The target is a response regulatory domain-containing protein from Hyphomicrobiales bacteria.

Its sequence is: MPRILVVDDEPLISMMVEDWLTELGCEVVGPVRSVADGIEFATAAALDGAILDIRLGDGDSYPLARALLSRGIPFAFATGQGDGGLEADFENQLILMKPFDFASVQDVVGKLLASQVTP

The starting binder, a 78-residue minibinder, is: SEGLSPGERRRAIARRQKEILRIGLRPKRRFADTPDAREAREAHANAVIFVRAAKRLEDLERILKAAERFVRMLEARQ

The two are predicted to dock like this:
Amino acid sequence: MPRILVVDDEPLISMMVEDWLTELGCEVVGPVRSVADGIEFATAAALDGAILDIRLGDGDSYPLARALLSRGIPFAFATGQGDGGLEADFENQLILMKPFDFASVQDVVGKLLASQVTP
Amino acid sequence: SEGLSPGERRRAIARRQKEILRIGLRPKRRFADTPDAREAREAHANAVIFVRAAKRLEDLERILKAAERFVRMLEARQ
């Protein structure tokens, strides 16, 4: 069962993603709502992937993304229209554009699990 | 496929969207101006955005399921 970290500070979106990942046969790690609560998972938890909201209440999720990248764990950013562009280091990451649907989550998860996109 | 024409499917989606939004995705009981009340308003706003963007009936049902679970969680905190 793939283990997917979910970090999103919007509680309904977090629940939808949890429900939908569970429907896809994944184990959800977290969900958590902040960089502070996510950093130990991103640095040390057994993970097959992650879905990270870019903006969280305590800052952007780039510290989490950098930890995952350093570990070779594939991830996608969840983003809305007002979030702006990604930092250059993350230009090639998968994007889950809000509002998203079940098929988009399924597609992203399939790509995360198939590619193992780290060096 | 449901066996509906594209036009019939669009109308069915629109009817279901209106029904879900009319029922309300808020807790049955009005909370005071508390963290739970703010969280409920934020969740409702997001639910409206996702419901209005949905293109399939099954996606509407998935959104509704998650929203109902969220409301039950808030009500259980009382």

The site centres on a target helix bearing the nonpolar P11, L12, I13, M15, M16 and W20, with P99, F100 and F102 nearby. Its charged residues are mostly acidic (E10, E18, D19, E23 and D101), the exceptions being R33 and K98. All structures and outcomes here are computed, and no affinity measurement supports them.

The binder presents its second and third helices. From the second, F50 rests against target I13, M16, P99 and F100. From the third, R62 lies against target W20 and F102 and pairs with E23, while R69, F70 and M73 gather around target M15. Each round alters the incumbent, the best binder so far.

Round 1 combines R26->D and A43->V, and the predicted effect on affinity is detrimental. Binder position 26, in the first helix, makes no lasting target contact with either charge. In the second helix, A43 grazes target L12, and valine adds only a brush with P11. Little new surface seems to be covered, though this pairing cannot apportion the loss.

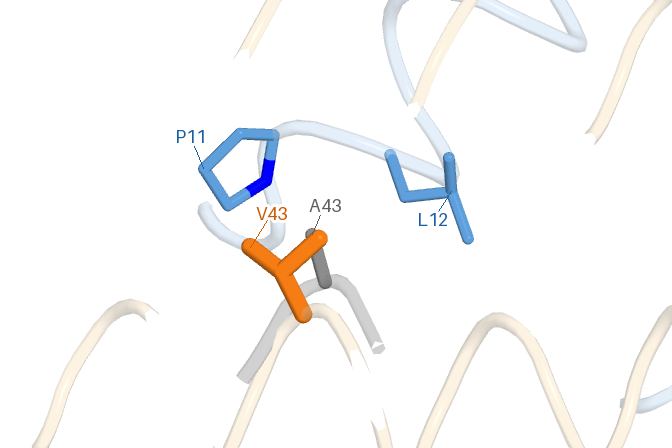
A43->V beside target P11 and L12, with the old side chain gray, the new one orange and target residues blue. The close-ups each come from a single predicted structure, whose polar contacts are dashed; only those that persist from model to model count as bonds in the text.

Round 2 tries A43->V alone, and the prediction flags affinity as down. Valine again only skims target P11 and L12. Elsewhere binder F50 loses target M16 and P99, while binder K55 and R56 gain salt bridges to target D101 and E23. Valine branches close to the backbone and suits a helix less well than alanine, which may unsettle the seating of the second helix.

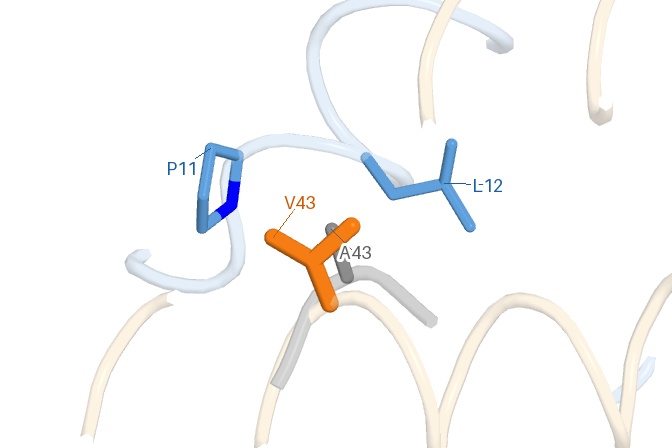
A43->V with target P11 and L12.

Round 3 brings I49->M, R62->N and F70->L; set against the incumbent, the variant ranks lower for predicted binding. Methionine keeps the contact with target P99, and leucine keeps target P11 and M15 while adding L12. The short, neutral asparagine, however, gives up target F102 and the E23 salt bridge and scarcely reaches W20. That is the likeliest cost, although it is not isolated.

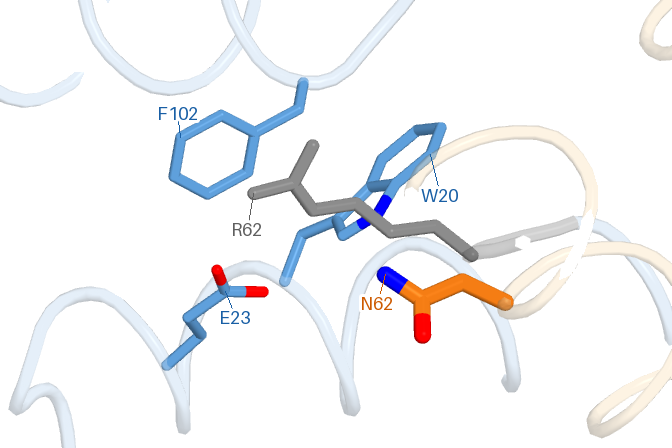
R62->N with target W20, E23 and F102.

In round 4, R69->V with F70->N is predicted to weaken binding to the target. The binder adopts a different pose. Both positions leave target M15, and the salt bridges to target E18 and D19 disappear. Valine now meets target P11, while asparagine hydrogen-bonds to target E10 and the L12 backbone. These new polar contacts apparently do not repay the loss of the earlier arrangement.

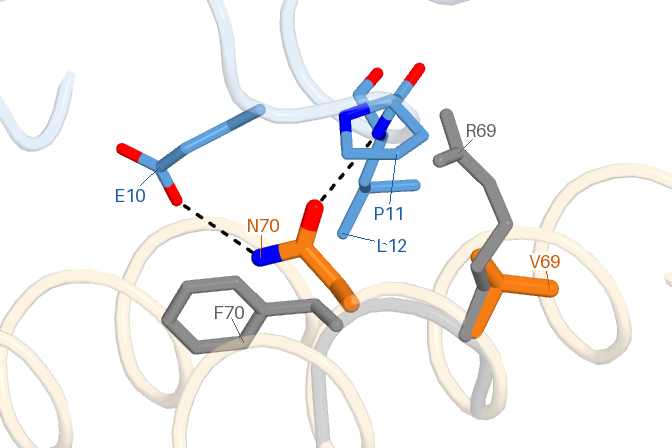
F70->N and R69->V with target E10, P11 and L12, the old binder laid onto the new pose.

Round 5 introduces A43->P, I49->V and A53->L, and here the changes sharply lower predicted binding. Binder I49 and A53 previously sat against target P99, but the variant cannot be placed reliably, so there are no new contacts to read. Proline, lacking a backbone amide hydrogen, could disrupt the second helix, and leucine could crowd target P99; both are conjectures.

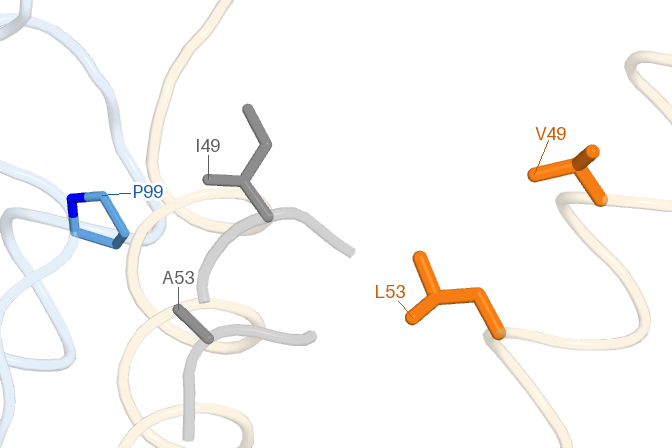
I49->V and A53->L with target P99, the variant laid onto the earlier design's pose.

Round 6 combines R38->E, A45->R and F50->Y, and the expected effect on affinity is beneficial. All lie in the second helix. Position 38 stays clear of the target, and tyrosine retains phenylalanine's contacts with target I13, M16, P99 and F100. Where A45 had no partner, the long, positive arginine forms a salt bridge with target E10. That bridge plausibly helps, though it is not tested alone, and binder E42 now sits near the same acid. All three changes are carried forward.

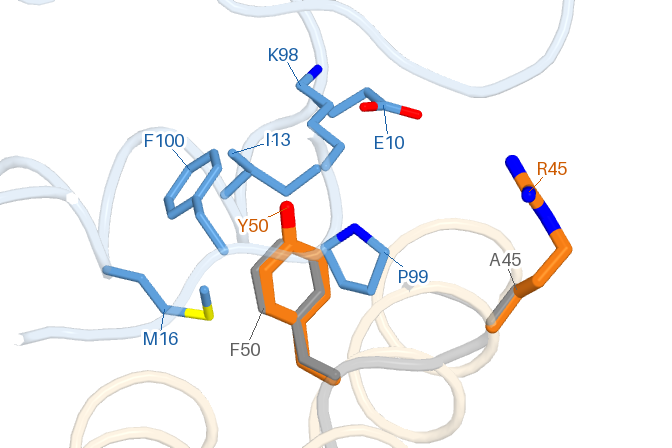
F50->Y and A45->R with target E10, I13, M16, K98, P99 and F100.

Round 7 pairs E39->Y with Y50->Q, and computed affinity is marked far down. Tyrosine at 39 lies against target P11 and R33 but cannot keep the salt bridge to R33. Glutamine at 50 retains target I13 and M16 and hydrogen-bonds to the F100 backbone, yet no longer packs with P99 or F100. Losing the charge pair, the broad ring or both could explain the fall.

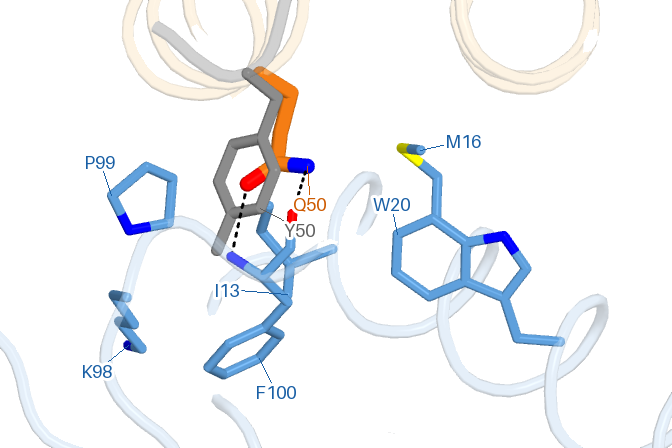
Y50->Q with target I13, M16, W20, K98, P99 and F100.

Round 8 makes A43->N, I63->L and R69->L; compared with the incumbent, the variant ranks far lower for modelled binding. Asparagine meets target P11, and leucine at 63 keeps target M16. Leucine at 69 loses target M15, E18 and D19 altogether. Binder N46 also parts from target I13, and binder R62 from target W20, so the damage may reflect a wider shift of the interface.

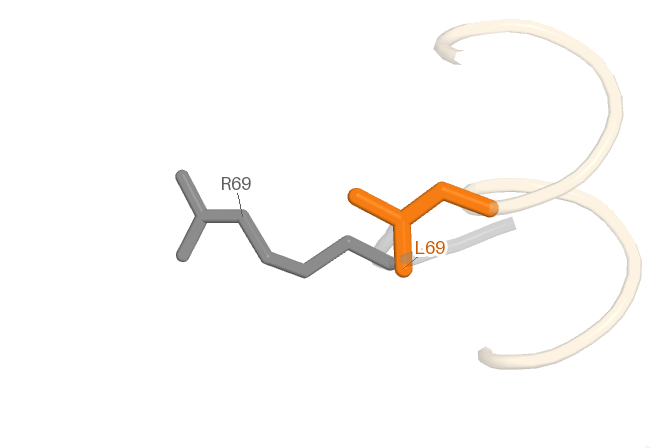
R69->L, the old binder laid onto the new pose, with no target residue near enough to draw.

In round 9, E39->L with R69->A is predicted to leave binding about unchanged. Leucine preserves the contact with target P11 but drops the bridge to R33. Alanine hardly reaches target M15 and forfeits the bridges to E18 and D19. These charge pairs seem to contribute little on balance, perhaps because water competes well for them. The incumbent stays.

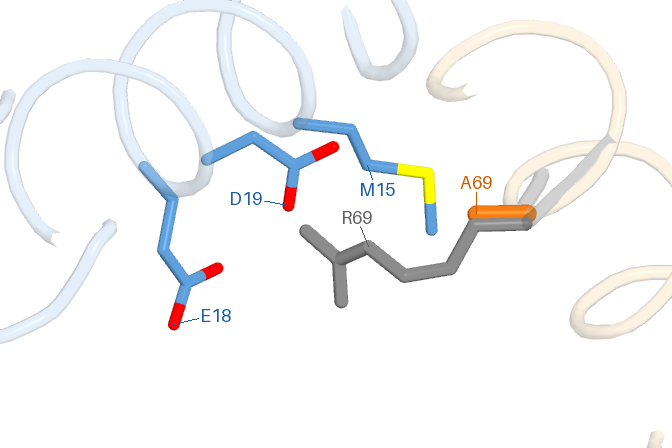
R69->A with target M15, E18 and D19.

Round 10 introduces R56->D, A66->L and M73->S, which together lower expected binding. Binder position 56, in a loop, has no stable partner before or after. In the third helix, leucine at 66 extends from target M16 to L12 and M15, whereas serine at 73 nearly loses M15. Binder R69 also loses its bridge to target E18. Thinner cover at 73 or crowding at 66 may outweigh the added contacts.

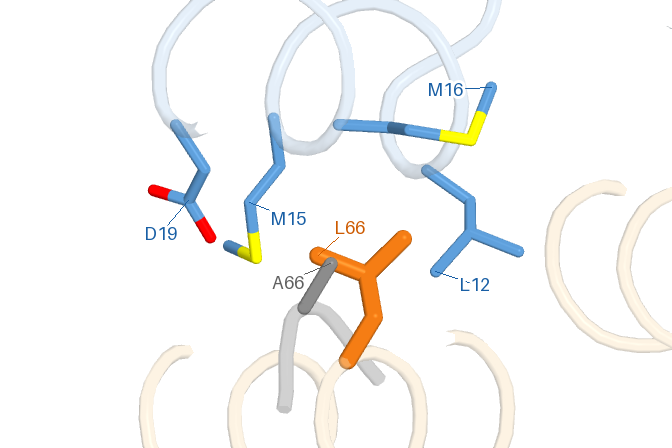
A66->L with target L12, M15, M16 and D19.

Round 11 tests Y50->S alone, and the predicted effect on affinity is severely detrimental. Tyrosine spanned target I13, M16, P99 and F100; serine just brushes M16, and binder F70 loses target M15 as well. Serine offers a hydroxyl without a ring, so the large aromatic surface joining the target's helix and loop appears to be what matters.

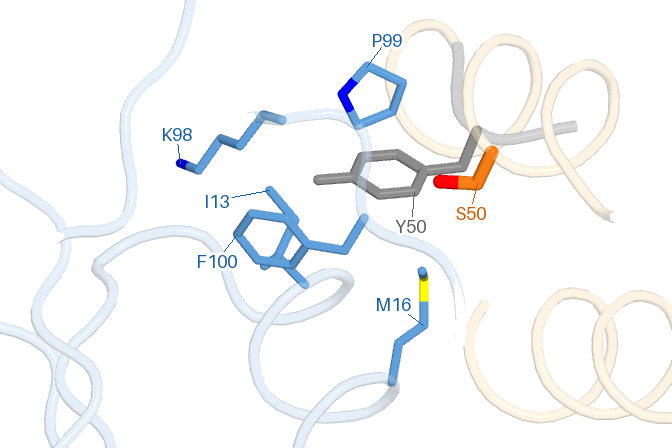
Y50->S with target I13, M16, K98, P99 and F100.

Round 12 tries A43->F, and predicted affinity registers as flat. The ring settles against target P11 and L12, where alanine only grazed L12. Binder N46 and Y50 also gain target L12 but release I13 and M16 respectively, and Y50 hydrogen-bonds to the target's F100 backbone. Gains and losses seem to cancel, and the change is not kept. Bulk alone is thus an unlikely explanation for valine's earlier cost.

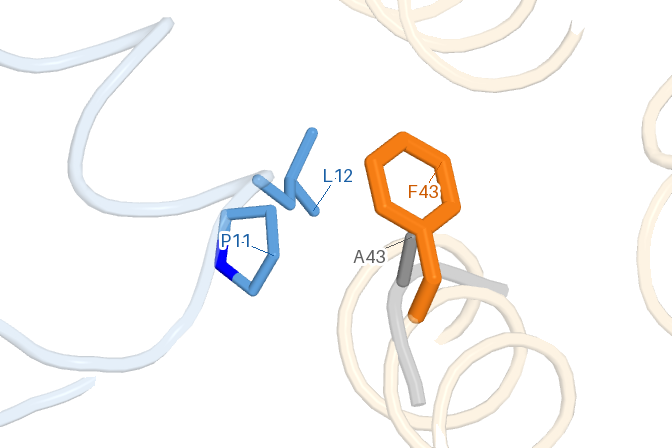
A43->F with target P11 and L12.

Round 13 makes P27->A; benchmarked against the incumbent, the variant ranks higher for predicted binding. Neither residue holds any persistent contact with the target, so the interface does not explain the gain. Position 27 lies in the binder's first helix, and replacing proline with helix-favoring alanine may steady the fold. The new incumbent carries A27.

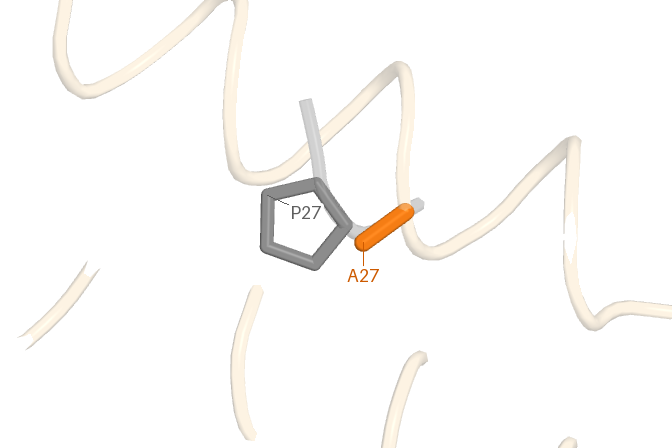
P27->A, with no target residue near enough to draw.

In round 14, the reversion Y50->F is expected to leave binding essentially as it is. Either ring covers target I13, M16, P99 and F100. Elsewhere binder I63 gains target M16 and binder F70 loses target M15. The hydroxyl looks dispensable, which suggests that the gain in round 6 came from the accompanying changes. Y50 remains.

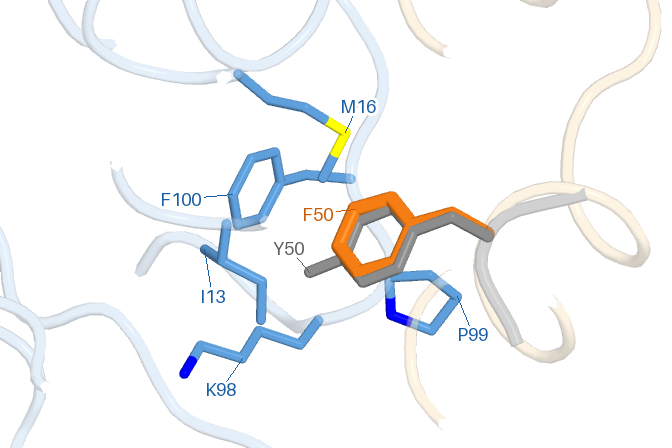
Y50->F with target I13, M16, K98, P99 and F100.

Round 15 pairs E39->D with E42->S, and here the changes raise predicted binding. The shorter aspartate keeps both the contact with target P11 and the bridge to R33. Serine lightly touches target E10 and P11 and removes a negative charge from beside E10, while binder I63 gains target M16. Relief of repulsion is a reasonable reading, though neither change is tested separately. Both pass into the incumbent.

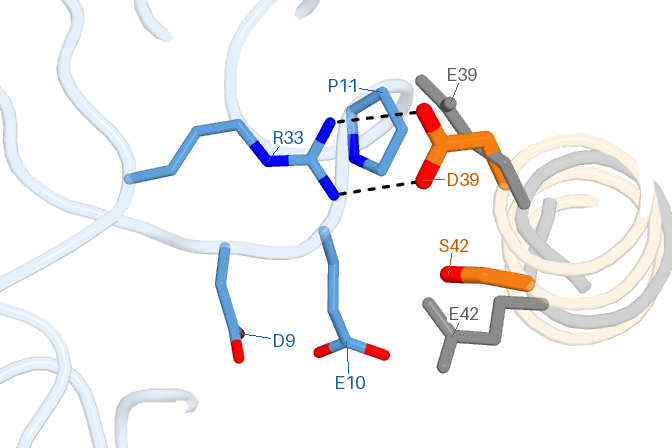
E39->D and E42->S with target D9, E10, P11 and R33.

Round 16 reverses a charge with R69->E, and no appreciable effect on affinity is expected. Glutamate still lies against target M15, but the bridges to target E18 and D19 give way to a like charge near D19, and binder M73 loses target M15. As in round 9, these bridges appear to be worth little. The incumbent keeps R69.

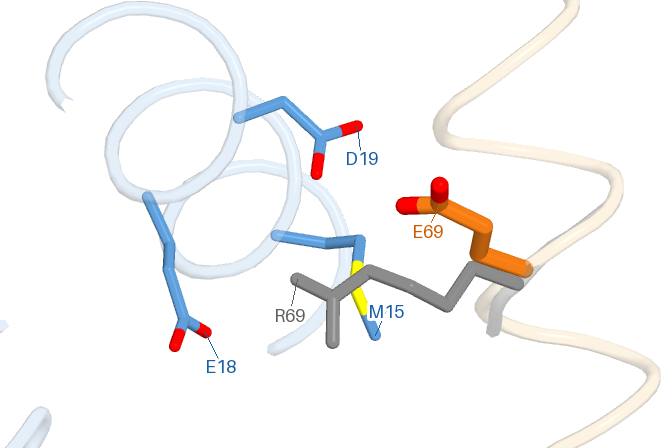
R69->E with target M15, E18 and D19.

Round 17 combines K65->I and F70->L, and computed affinity reads as level. Binder position 65 only skirts target D19 in either form. Leucine at 70 keeps target P11 and trades M15 for L12, which binder N46 now also meets. An aliphatic side chain seems adequate here, making F70->L a less likely cause of the loss in round 3. Neither change is retained.

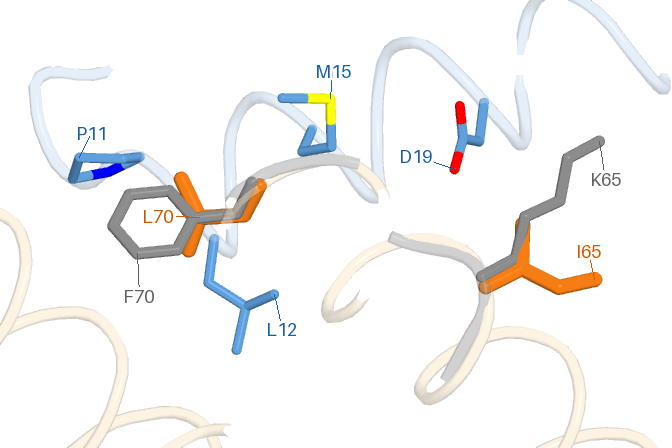
F70->L and K65->I with target P11, L12, M15 and D19.

Round 18 makes R62->I and R69->Y; against the incumbent, the variant ranks far lower for predicted binding. Isoleucine touches target M16, D19 and W20 but loses F102 and the E23 bridge, while binder R56 and D59 pick up target F102 and W20 respectively. Tyrosine keeps target M15 without the bridges to E18 and D19. Since position 69 tolerates alanine and glutamate, suspicion falls on the loss of R62, whose long chain can lie along aromatic rings while its tip reaches an acid.

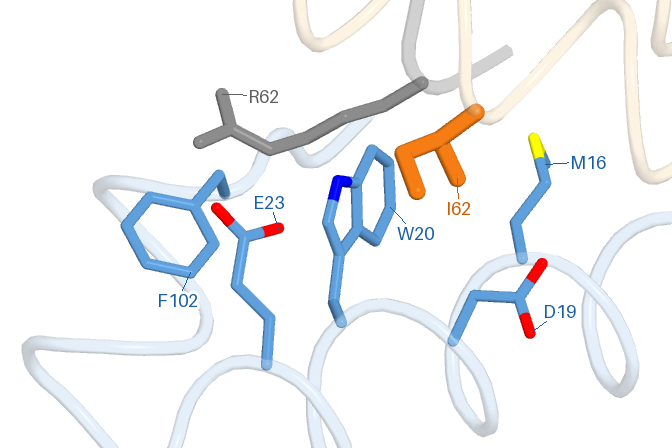
R62->I with target M16, D19, W20, E23 and F102.

The best design overall is the incumbent from round 15, which ranks far above the start for predicted binding and has a confidently modelled interface. It carries P27->A, R38->E, E39->D, E42->S, A45->R and F50->Y.

Its sequence is: SEGLSPGERRRAIARRQKEILRIGLRAKRRFADTPDAEDARSAHRNAVIYVRAAKRLEDLERILKAAERFVRMLEARQ

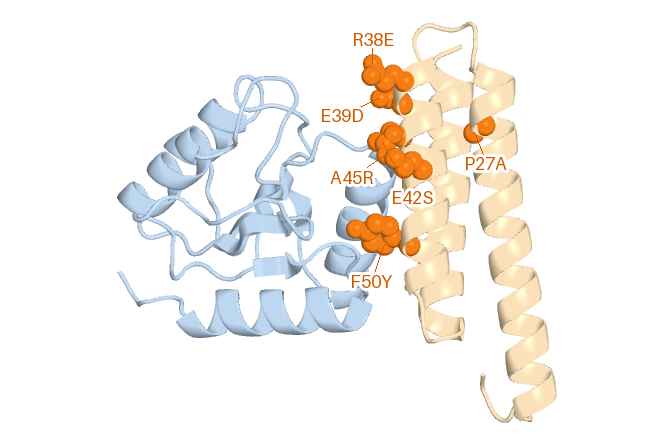
The whole final complex, target pale blue and binder pale orange, with side chains that differ from the start as orange spheres.

For this target, the predictions most clearly favor an aromatic ring at binder position 50, tyrosine or phenylalanine, spanning target I13, M16, P99 and F100. They also favor arginine at 62 against target W20, F102 and E23, although it is only ever replaced alongside other changes. Nonpolar binder residues complete the face: I49 and A53 on target P99, and I63, A66, F70 and M73 across target P11, M15 and M16, with leucine tolerated at 70.

Near target E10, the favored designs have a positive side chain at binder position 45 and a small neutral one at 42, accompanied by aspartate at 39 facing target R33. Charge at binder position 69 appears to matter little, while away from the interface alanine is preferred to proline at 27. The predictions argue against serine at 50 and valine at 43. Less directly, through combined changes, they also discourage glutamine at 50, shorter neutral residues at 62, small polar residues at 70 or 73, and proline at 43 in the binding helix.